What makes a minibinder fit better against a DUF3018 domain-containing protein from Pseudomonas

The residue to notice first on this target is Trp69, a large, flat aromatic on a helix. Around it lies a mostly greasy surface: Leu54, Pro56, Met57, Pro62, Leu63, Trp65, Ala66, Ala67 and Ile70. Lys73 and Gly74 follow on the same helix as Trp69, and Val34, Trp35 and Ile36 form a neighboring edge. The target is a DUF3018 domain-containing protein from Pseudomonas, and the binder is a small helical protein. All the structures are computer models, and each change in binding was predicted, not measured.

Target sequence: MSYEEKTKQPLSAADRQRLFKERQREAGFRHTTVWIHTETEQEGRQAARDGKPLKPMGTKDPLSWAAGWISEKGKQ

Starting binder: MSPETREKVEEILNQFFQIIEENGIDEIVKSDELFEQLLSIAEDFLRVGEESGDSSQVKYVAEGMKDLVEDRRAAQ

This is the structural model for those sequences.
């Protein structure tokens, strides 16, 4: 039994949500509550794999590019 | 999304990726100053999304930014 003073508090709701999101992404799920331009998302994923360039503003949908880059980078 | 909000979104995206391109994500999370700066940018992005009404794409990307930066920091 852990001592009360030595025990960190349980994970916050935000921490549990972050862990859930991480587990879902590791399992291959993709959250789809938003519209994503798929070709541009894939361009962002490829940039994360290749390491360059980081130029979302020159794409058809910078937010979709960013989503792809972030998702791919999170796997690394 | 209003033109004013889109301009703010694009400015924030540029700031985020420029800092990453200049420093590298792994170096950023080793520096308290750069980590807090990048996290602050992501939090500003969330606020823009919340203030702009139905901007679920912005919120989705901003949450992804926070998750990436925080997860990399925790892994150090």
């Amino acid at each position: 039994m852990s001592y009360e003073e030595k025990t960190k508090q349980p994970l916050s709701a935000a921490d549990r949500q972050r862990l859930f999101k991480e587990r879902q992404r590791e399992a291959g799920f993709r959250h789809t509550t938003v519209w994503i331009h798929t070709e541009t998302e894939q361009e962002g994923r490829q940039a994360a794999r290749d390491g360059k360039p980081l130029k979302p503003m020159g794409t058809k949908d910078p937010l979709s590019w960013a989503a792809g880059w972030i998702s791919e980078k999170g796997k690394q | 999304m209003s033109p004013e909000t889109r301009e703010k979104v694009e400015e924030i995206l540029n700031q985020f990726f420029q800092i990453i391109e200049e420093n590298g994500i792994d170096e950023i999370v080793k520096s308290d100053e750069l980590f807090e700066q990048l996290l602050s940018i992501a939090e500003d992005f969330l606020r823009v999304g919340e203030e702009s009404g139905d901007s679920s794409q912005v919120k989705y990307v901003a949450e992804g930014m926070k998750d990436l930066v925080e997860d990399r920091r925790a892994a150090q």

In the starting model, helix 1 of the binder laid Leu13 against the target's Met57, Pro62 and Leu63, and Phe17 and Ile20 near Trp69. Helix 4 brought Gln57, Tyr60, Val61, Leu68 and Arg72. Each candidate below altered the running best, which at first was this starting design.

The first candidate carried Glu21Asp and Arg72Lys. Together they left the binder's predicted hold on the target as it was, so the running best did not change. Asp21, on helix 1, still touched the target's Leu54. Near the end of helix 4, Lys72 kept the hydrogen bond to the backbone of the target's Lys73 and added one to the backbone of Gln76. Both changes preserved charge, which probably explains the small effect.

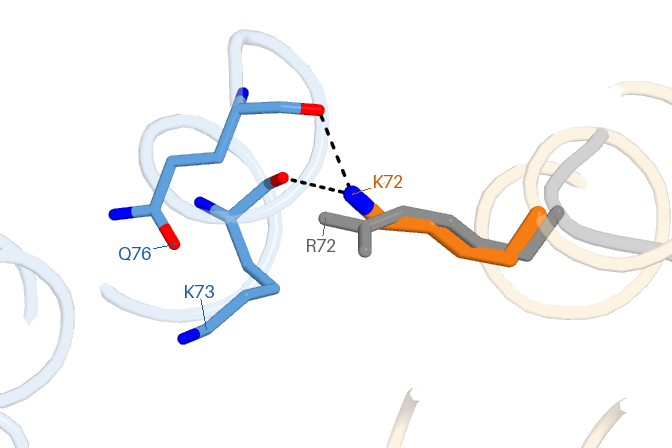
Arg72Lys beside the target's Lys73 and Gln76, with the old side chain gray, the new one orange and the target's residues blue. Here and below, any dashes link polar atoms that lie close in one sampled model; the description keeps to bonds found in a majority of the models.

The next candidate combined Val61Leu and Asp71Trp. In their presence, binding to the target was predicted to be strongly diminished, and the running best stood. Val61, on helix 4, had rested on the target's Leu63, while Asp71 had made no steady contact. The model found no reliable placement for the new pair. Both new side chains are larger, so crowding is a possible reason, but the two were not separated.

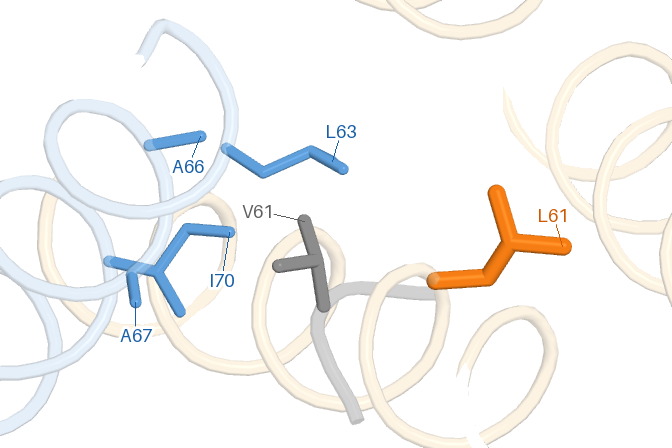
Val61Leu laid onto the earlier design's pose, near the target's Leu63, Ala66, Ala67 and Ile70.

Then came Ser56Asp, Tyr60Asn and Val61Tyr. With these, the binder was predicted to end up binding far worse, and they were dropped. Tyr60 had covered the target's Val34, Ile36 and Ala67; Asn60 touched Val34 and Trp35 and bonded to the backbone of Trp35. Tyr61 kept Leu63 and gained a hydrogen bond to Asp61. The binder also sat differently. The new polar contacts perhaps did not repay the lost greasy cover, though no single change can be blamed.

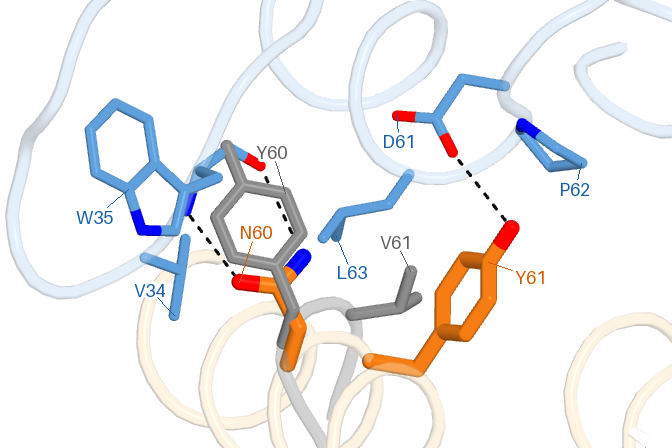
Tyr60Asn and Val61Tyr, with the old binder laid onto the new pose, near the target's Val34, Trp35, Asp61, Pro62 and Leu63.

Another candidate carried Ser56Gly, Asp71Lys and Arg72Lys. Relative to the running best, this set was predicted to strengthen the association with the target, and it became the new running best. Gly56, in the loop before helix 4, only brushed the target's Val34, as Ser56 had. Lys71 gained a hydrogen bond to the backbone of Gly74, where Asp71 had made no steady contact, and Lys72 reached the backbones of Lys73 and Gln76. Arg72Lys had made little difference alongside Glu21Asp, so the gain may owe more to the other changes or to the combination.

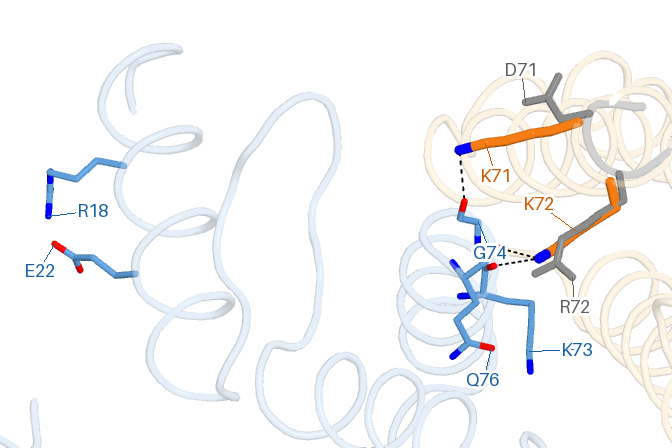
Arg72Lys and Asp71Lys near the target's Arg18, Glu22, Lys73, Gly74 and Gln76.

Leu68Ile and Lys72Ile were tried on that new background. The predicted effect on the target was a probable impairment, and neither was kept. Leu68, on helix 4, had packed against the target's Trp69, Ile70 and Lys73; Ile68 moved to Ala66, Ala67 and Ile70. Ile72 touched Ile70 but lost the hydrogen bonds Lys72 had made, as its side chain cannot form any. The pose changed too, and the loss of both Trp69 and those bonds may have contributed.

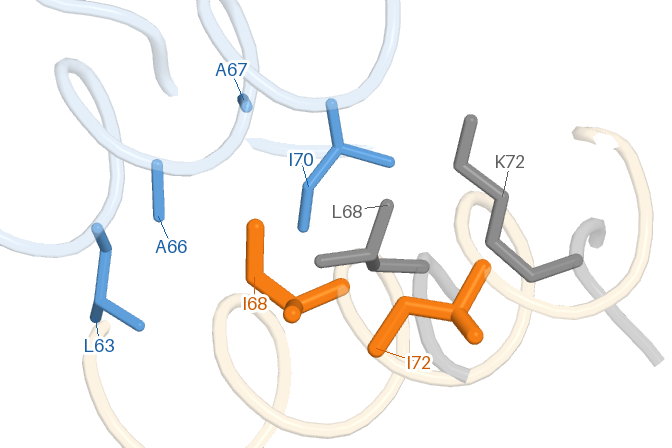
Leu68Ile and Lys72Ile, with the old binder laid onto the new pose, near the target's Leu63, Ala66, Ala67 and Ile70.

Next were Leu13Met, Phe17Trp and Phe45Asn. The predicted binding outlook was strongly negative, and the running best stayed. Leu13 had filled the space by the target's Met57, Pro62 and Leu63. Phe17 had lain among Leu54, Pro56, Trp65, Ala66 and Trp69, and Phe45, on helix 3, against Leu63. No dependable pose emerged. Polar Asn45 is a poor match for Leu63, and Trp17 may be too big, but the blame cannot be divided.

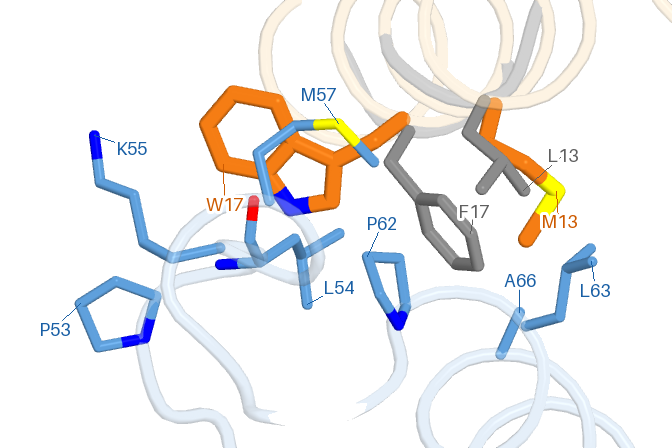
Phe17Trp and Leu13Met laid onto the earlier design's pose, near the target's Pro53, Leu54, Lys55, Met57, Pro62, Leu63 and Ala66.

Leu13Asn and Leu68Phe followed as a pair. They left the predicted hold on the target far looser than in the running best, which was retained. Leu13 had met the greasy patch of Met57, Pro62 and Leu63, and Leu68 had met Trp69, Ile70 and Lys73. The modeled complex was no longer trustworthy. A polar Asn facing that patch is a likely problem, though the bulkier Phe68 could also have contributed.

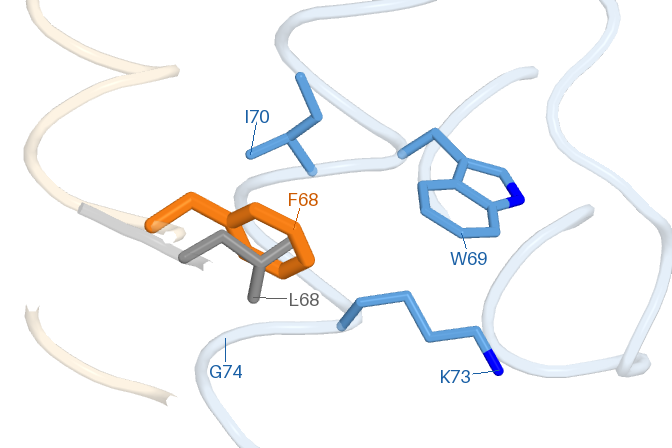
Leu68Phe near the target's Trp69, Ile70, Lys73 and Gly74.

Gln57Phe and Leu68Ser came next. In their presence, binding appeared severely diminished in the predictions, and both were discarded. Gln57, at the start of helix 4, had made hydrogen bonds to the backbone of the target's Trp35 and to Asp61 and Ser64, while also resting on Leu63. Phe57 cannot make such side-chain bonds, and Ser68 offers little greasy surface to Trp69 and Ile70. Either could explain why the model lost a credible pose.

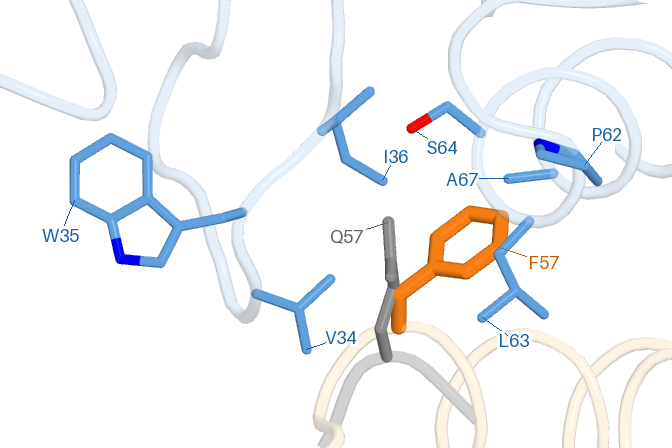
Gln57Phe laid onto the earlier design's pose, near the target's Val34, Trp35, Ile36, Pro62, Leu63, Ser64 and Ala67.

As for Tyr60Leu with Gly64Tyr, the binder was predicted to end up binding far worse, so the running best held. Leu60 kept the target's Val34 and Ile36 but lost Ala67. Tyr64 picked up Ala67, Ile70 and Ser71, where Gly64 had only grazed Ile70. The binder shifted, and Leu13 came away from Met57 and Leu63. A bulky Tyr replacing Gly may have pushed the helix off its seat, although Tyr60Leu was changed at the same time.

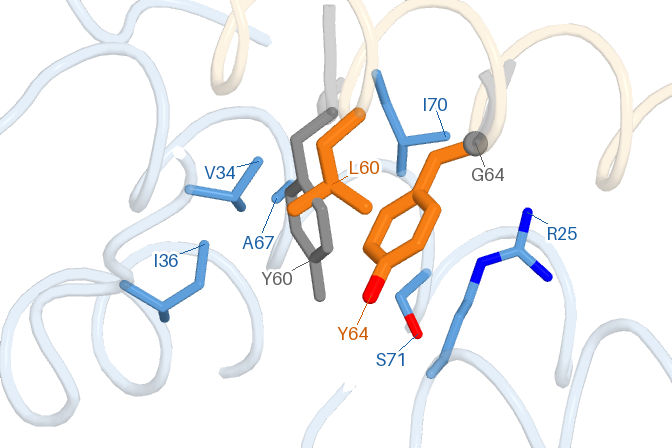
Tyr60Leu and Gly64Tyr, with the old binder laid onto the new pose, near the target's Arg25, Val34, Ile36, Ala67, Ile70 and Ser71.

Phe17Trp returned, this time with Leu68Glu. Relative to the running best, the pair was predicted to weaken the association with the target greatly, and it was not carried forward. Both positions had touched the target's Trp69, Phe17 from helix 1 and Leu68 from helix 4. No firm pose survived. Glu68 put a charge where Leu had faced Trp69 and Ile70, which is a plausible cause, with the larger Trp17 as another.

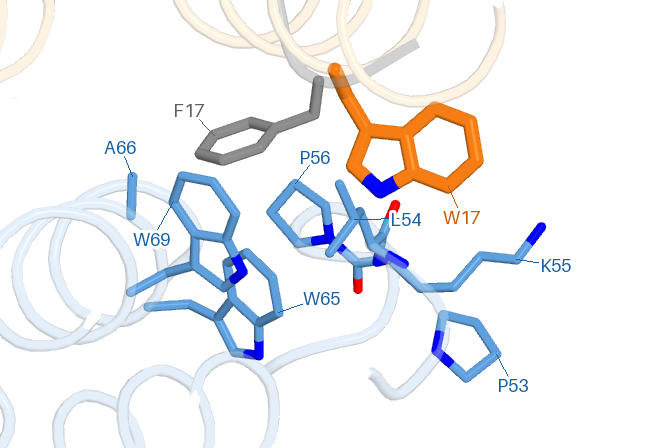
Phe17Trp laid onto the earlier design's pose, near the target's Pro53, Leu54, Lys55, Pro56, Trp65, Ala66 and Trp69.

Glu10Ala and Tyr60Leu were then made together. Their predicted effect on the target was a probable wash, and the running best was unchanged. Ala10, on helix 1, still touched Met57, while Leu60 kept only Val34. Glu21 lost its hydrogen bond to the backbone of the target's Leu54, but Val61 gained Ala66 and Ala67. Those greasy gains may have offset the losses.

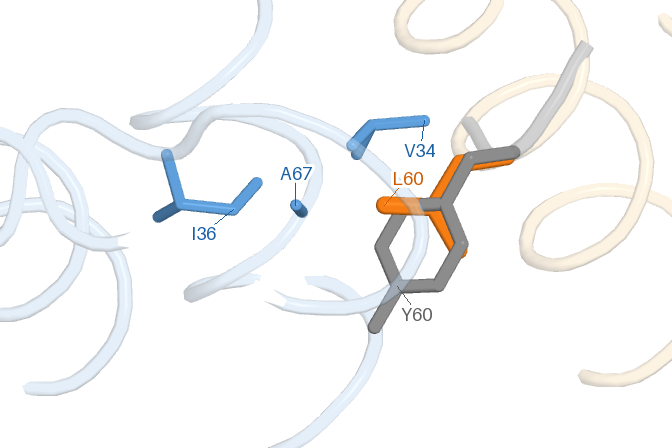
Tyr60Leu near the target's Val34, Ile36 and Ala67.

The following candidate had Asn14Asp, Glu21Gln and Tyr60Asn. Its predicted binding outlook was strongly negative, and none of the changes was kept. Asn14 had touched the target's Met57, Glu21 had held Leu54 through its backbone, and Tyr60 had covered Val34, Ile36 and Ala67. The model gave no convincing arrangement. Small, polar Asn60 suits that greasy area poorly, which may be part of the answer, but the changes were not tested apart.

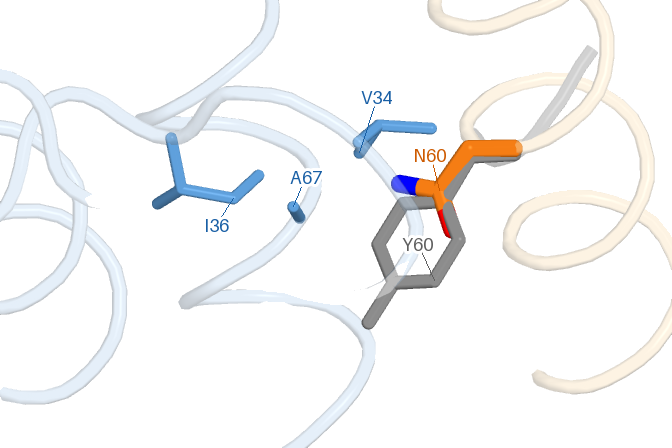
Tyr60Asn laid onto the earlier design's pose, near the target's Val34, Ile36 and Ala67.

Leu13Lys and Ile25Val were paired next. They left the predicted hold on the target much looser than the running best, which stayed in place. Ile25, on helix 2, had only skimmed the target's Lys73, whereas Leu13 sat squarely against Met57, Pro62 and Leu63. The pose could not be trusted. A charged Lys in greasy surroundings is the likelier culprit, since Ile to Val is a mild change.

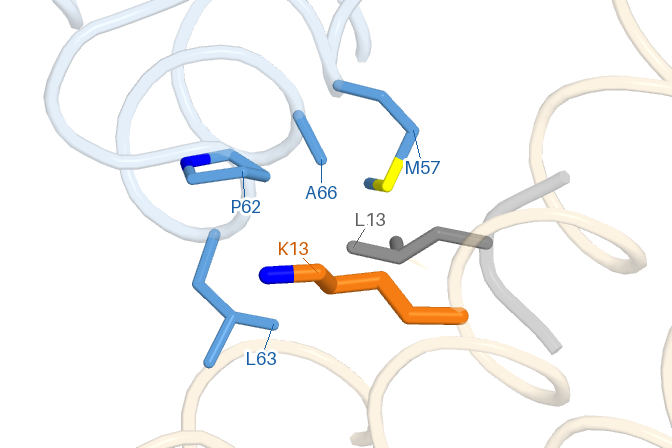
Leu13Lys laid onto the earlier design's pose, near the target's Met57, Pro62, Leu63 and Ala66.

Another set was Glu10Ala, Leu13Phe and Glu21Ser. In their presence, binding to the target was predicted to be diminished, so the running best remained. Phe13 reached Leu54, Pro56, Met57 and Ala66 but gave up Pro62 and Leu63. Ser21 lost both the touch on Leu54 and the bond to its backbone. The binder shifted, and Val9 left Leu63. The larger Phe may have forced that shift, with the loss of Glu21 adding to the cost.

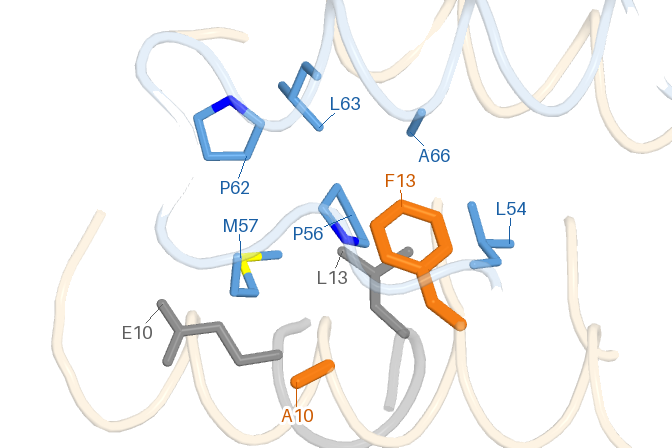
Leu13Phe and Glu10Ala near the target's Leu54, Pro56, Met57, Pro62, Leu63 and Ala66.

Asp26Ala and Met65Gln were tried together. With them, the binder was predicted to end up binding far worse, and they were rejected. The contacts do not account for so large a drop: Asp26, on helix 2, had no steady partner, and Met65, on helix 4, only grazed the target's Ile70. Gln is more polar than Met, but that alone seems a thin explanation.

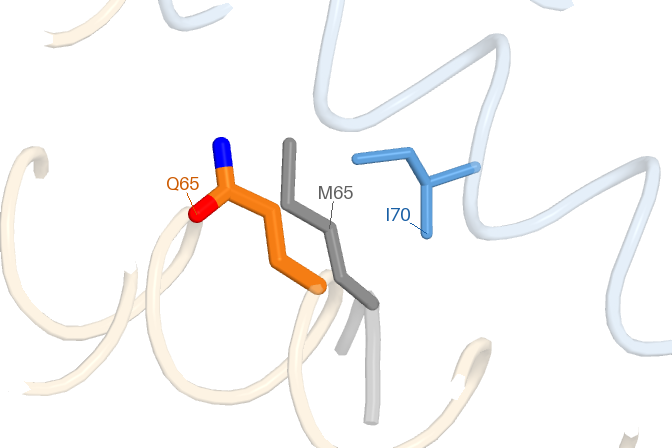
Met65Gln near the target's Ile70.

Glu21Asp, Tyr60Leu and Lys72Pro made up the next candidate. Relative to the running best, they were predicted to weaken the association with the target greatly, and the set was dropped. Lys72 had bonded to the backbones of the target's Lys73 and Gln76, which Pro's side chain cannot do. Pro also tends to disrupt helices. Since Glu21Asp and Tyr60Leu had each appeared earlier in candidates that held level, Lys72Pro is the leading suspect, though not a proven one.

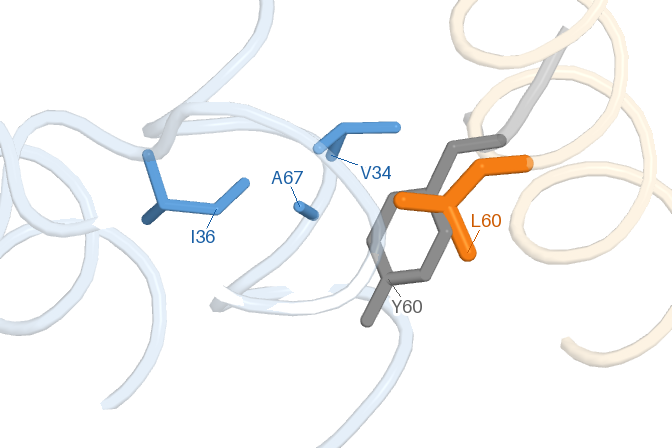
Tyr60Leu laid onto the earlier design's pose, near the target's Val34, Ile36 and Ala67.

Asn14Asp came back, now with Ile20Val. The predicted effect on the target was a probable improvement, and this candidate became the new running best. Val20, on helix 1, kept Leu54 and Trp69 despite being smaller, while Asp14 only brushed Met57. Nearby, Glu21 gained contact with Lys52 and a salt bridge with Lys55, and Tyr60 let go of Ala67. The opposite charges of Glu21 and Lys55 may account for some of the gain, but the two changes were not separated.

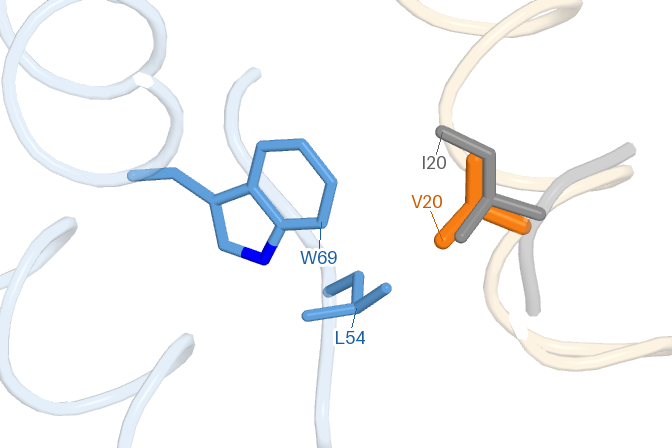
Ile20Val near the target's Leu54 and Trp69.

Ser55Leu and Gln57Val were made on that background. The predicted binding outlook was strongly negative, and the running best stood. Ser55, in the loop before helix 4, had barely met the target's Val34. Gln57 had bonded to the backbone of Trp35 and to Asp61 while resting on Leu63. No sound pose was found. Val57 cannot replace those hydrogen bonds, which probably mattered, though Leu55 may have added trouble.

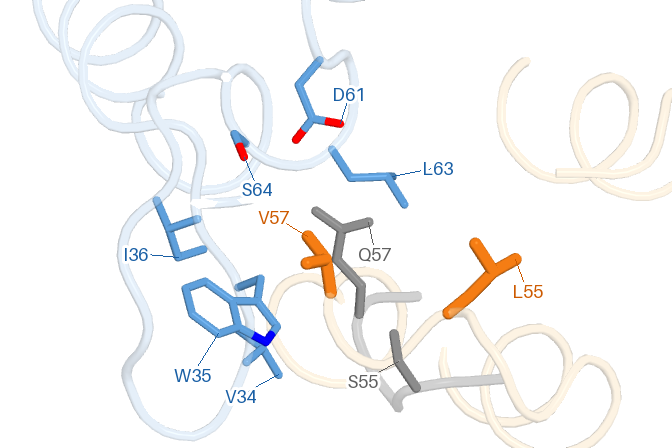
Gln57Val and Ser55Leu near the target's Val34, Trp35, Ile36, Asp61, Leu63 and Ser64.

The overall best was therefore the candidate that added Asn14Asp and Ile20Val to Ser56Gly, Asp71Lys and Arg72Lys. It was predicted to bind better than the starting design.

Best design: MSPETREKVEEILDQFFQIVEENGIDEIVKSDELFEQLLSIAEDFLRVGEESGDSGQVKYVAEGMKDLVEKKRAAQ

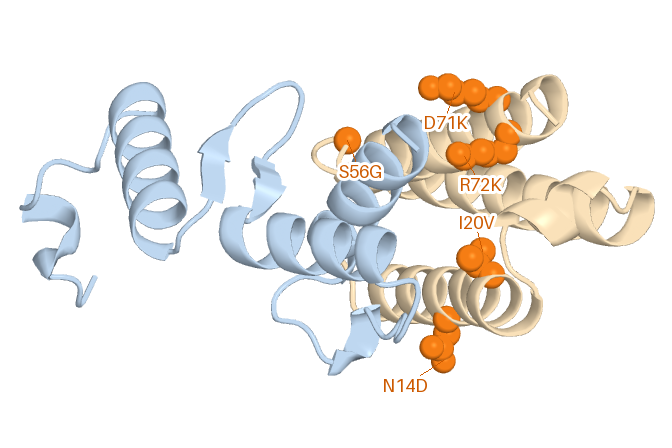
The whole complex, target pale blue and binder pale orange, with the side chains that differ from the start shown as orange spheres.

What this target seems to want is a greasy core with polar contacts around it. At position 13 of the binder, the predictions favor Leu against the target's Met57, Pro62 and Leu63; every candidate with Met, Asn, Lys or Phe there fared worse, always alongside other changes. Phe17 looks best left alone, since both candidates with Trp did badly. Position 20 accepted the smaller, still greasy Val. Leu68 appears well suited to Trp69 and Ile70, as candidates with Ile, Phe, Ser or Glu all lost ground.

Gln57 is the polar residue to protect: it pairs hydrogen bonds with a contact on Leu63, and candidates with Phe or Val there collapsed. Position 60 tolerated Leu in one candidate, but both with Asn failed. Val61 is best kept, with the caution that Leu and Tyr were only tested in company. At the end of helix 4, Lys71 and Lys72 can reach the target's backbone; Ile or Pro at 72 came with losses. An acidic residue at 21 can meet Lys55. The predictions advise against placing polar or charged groups in the greasy core, adding bulk at Gly64, or putting Pro in helix 4, though none of these was tested alone.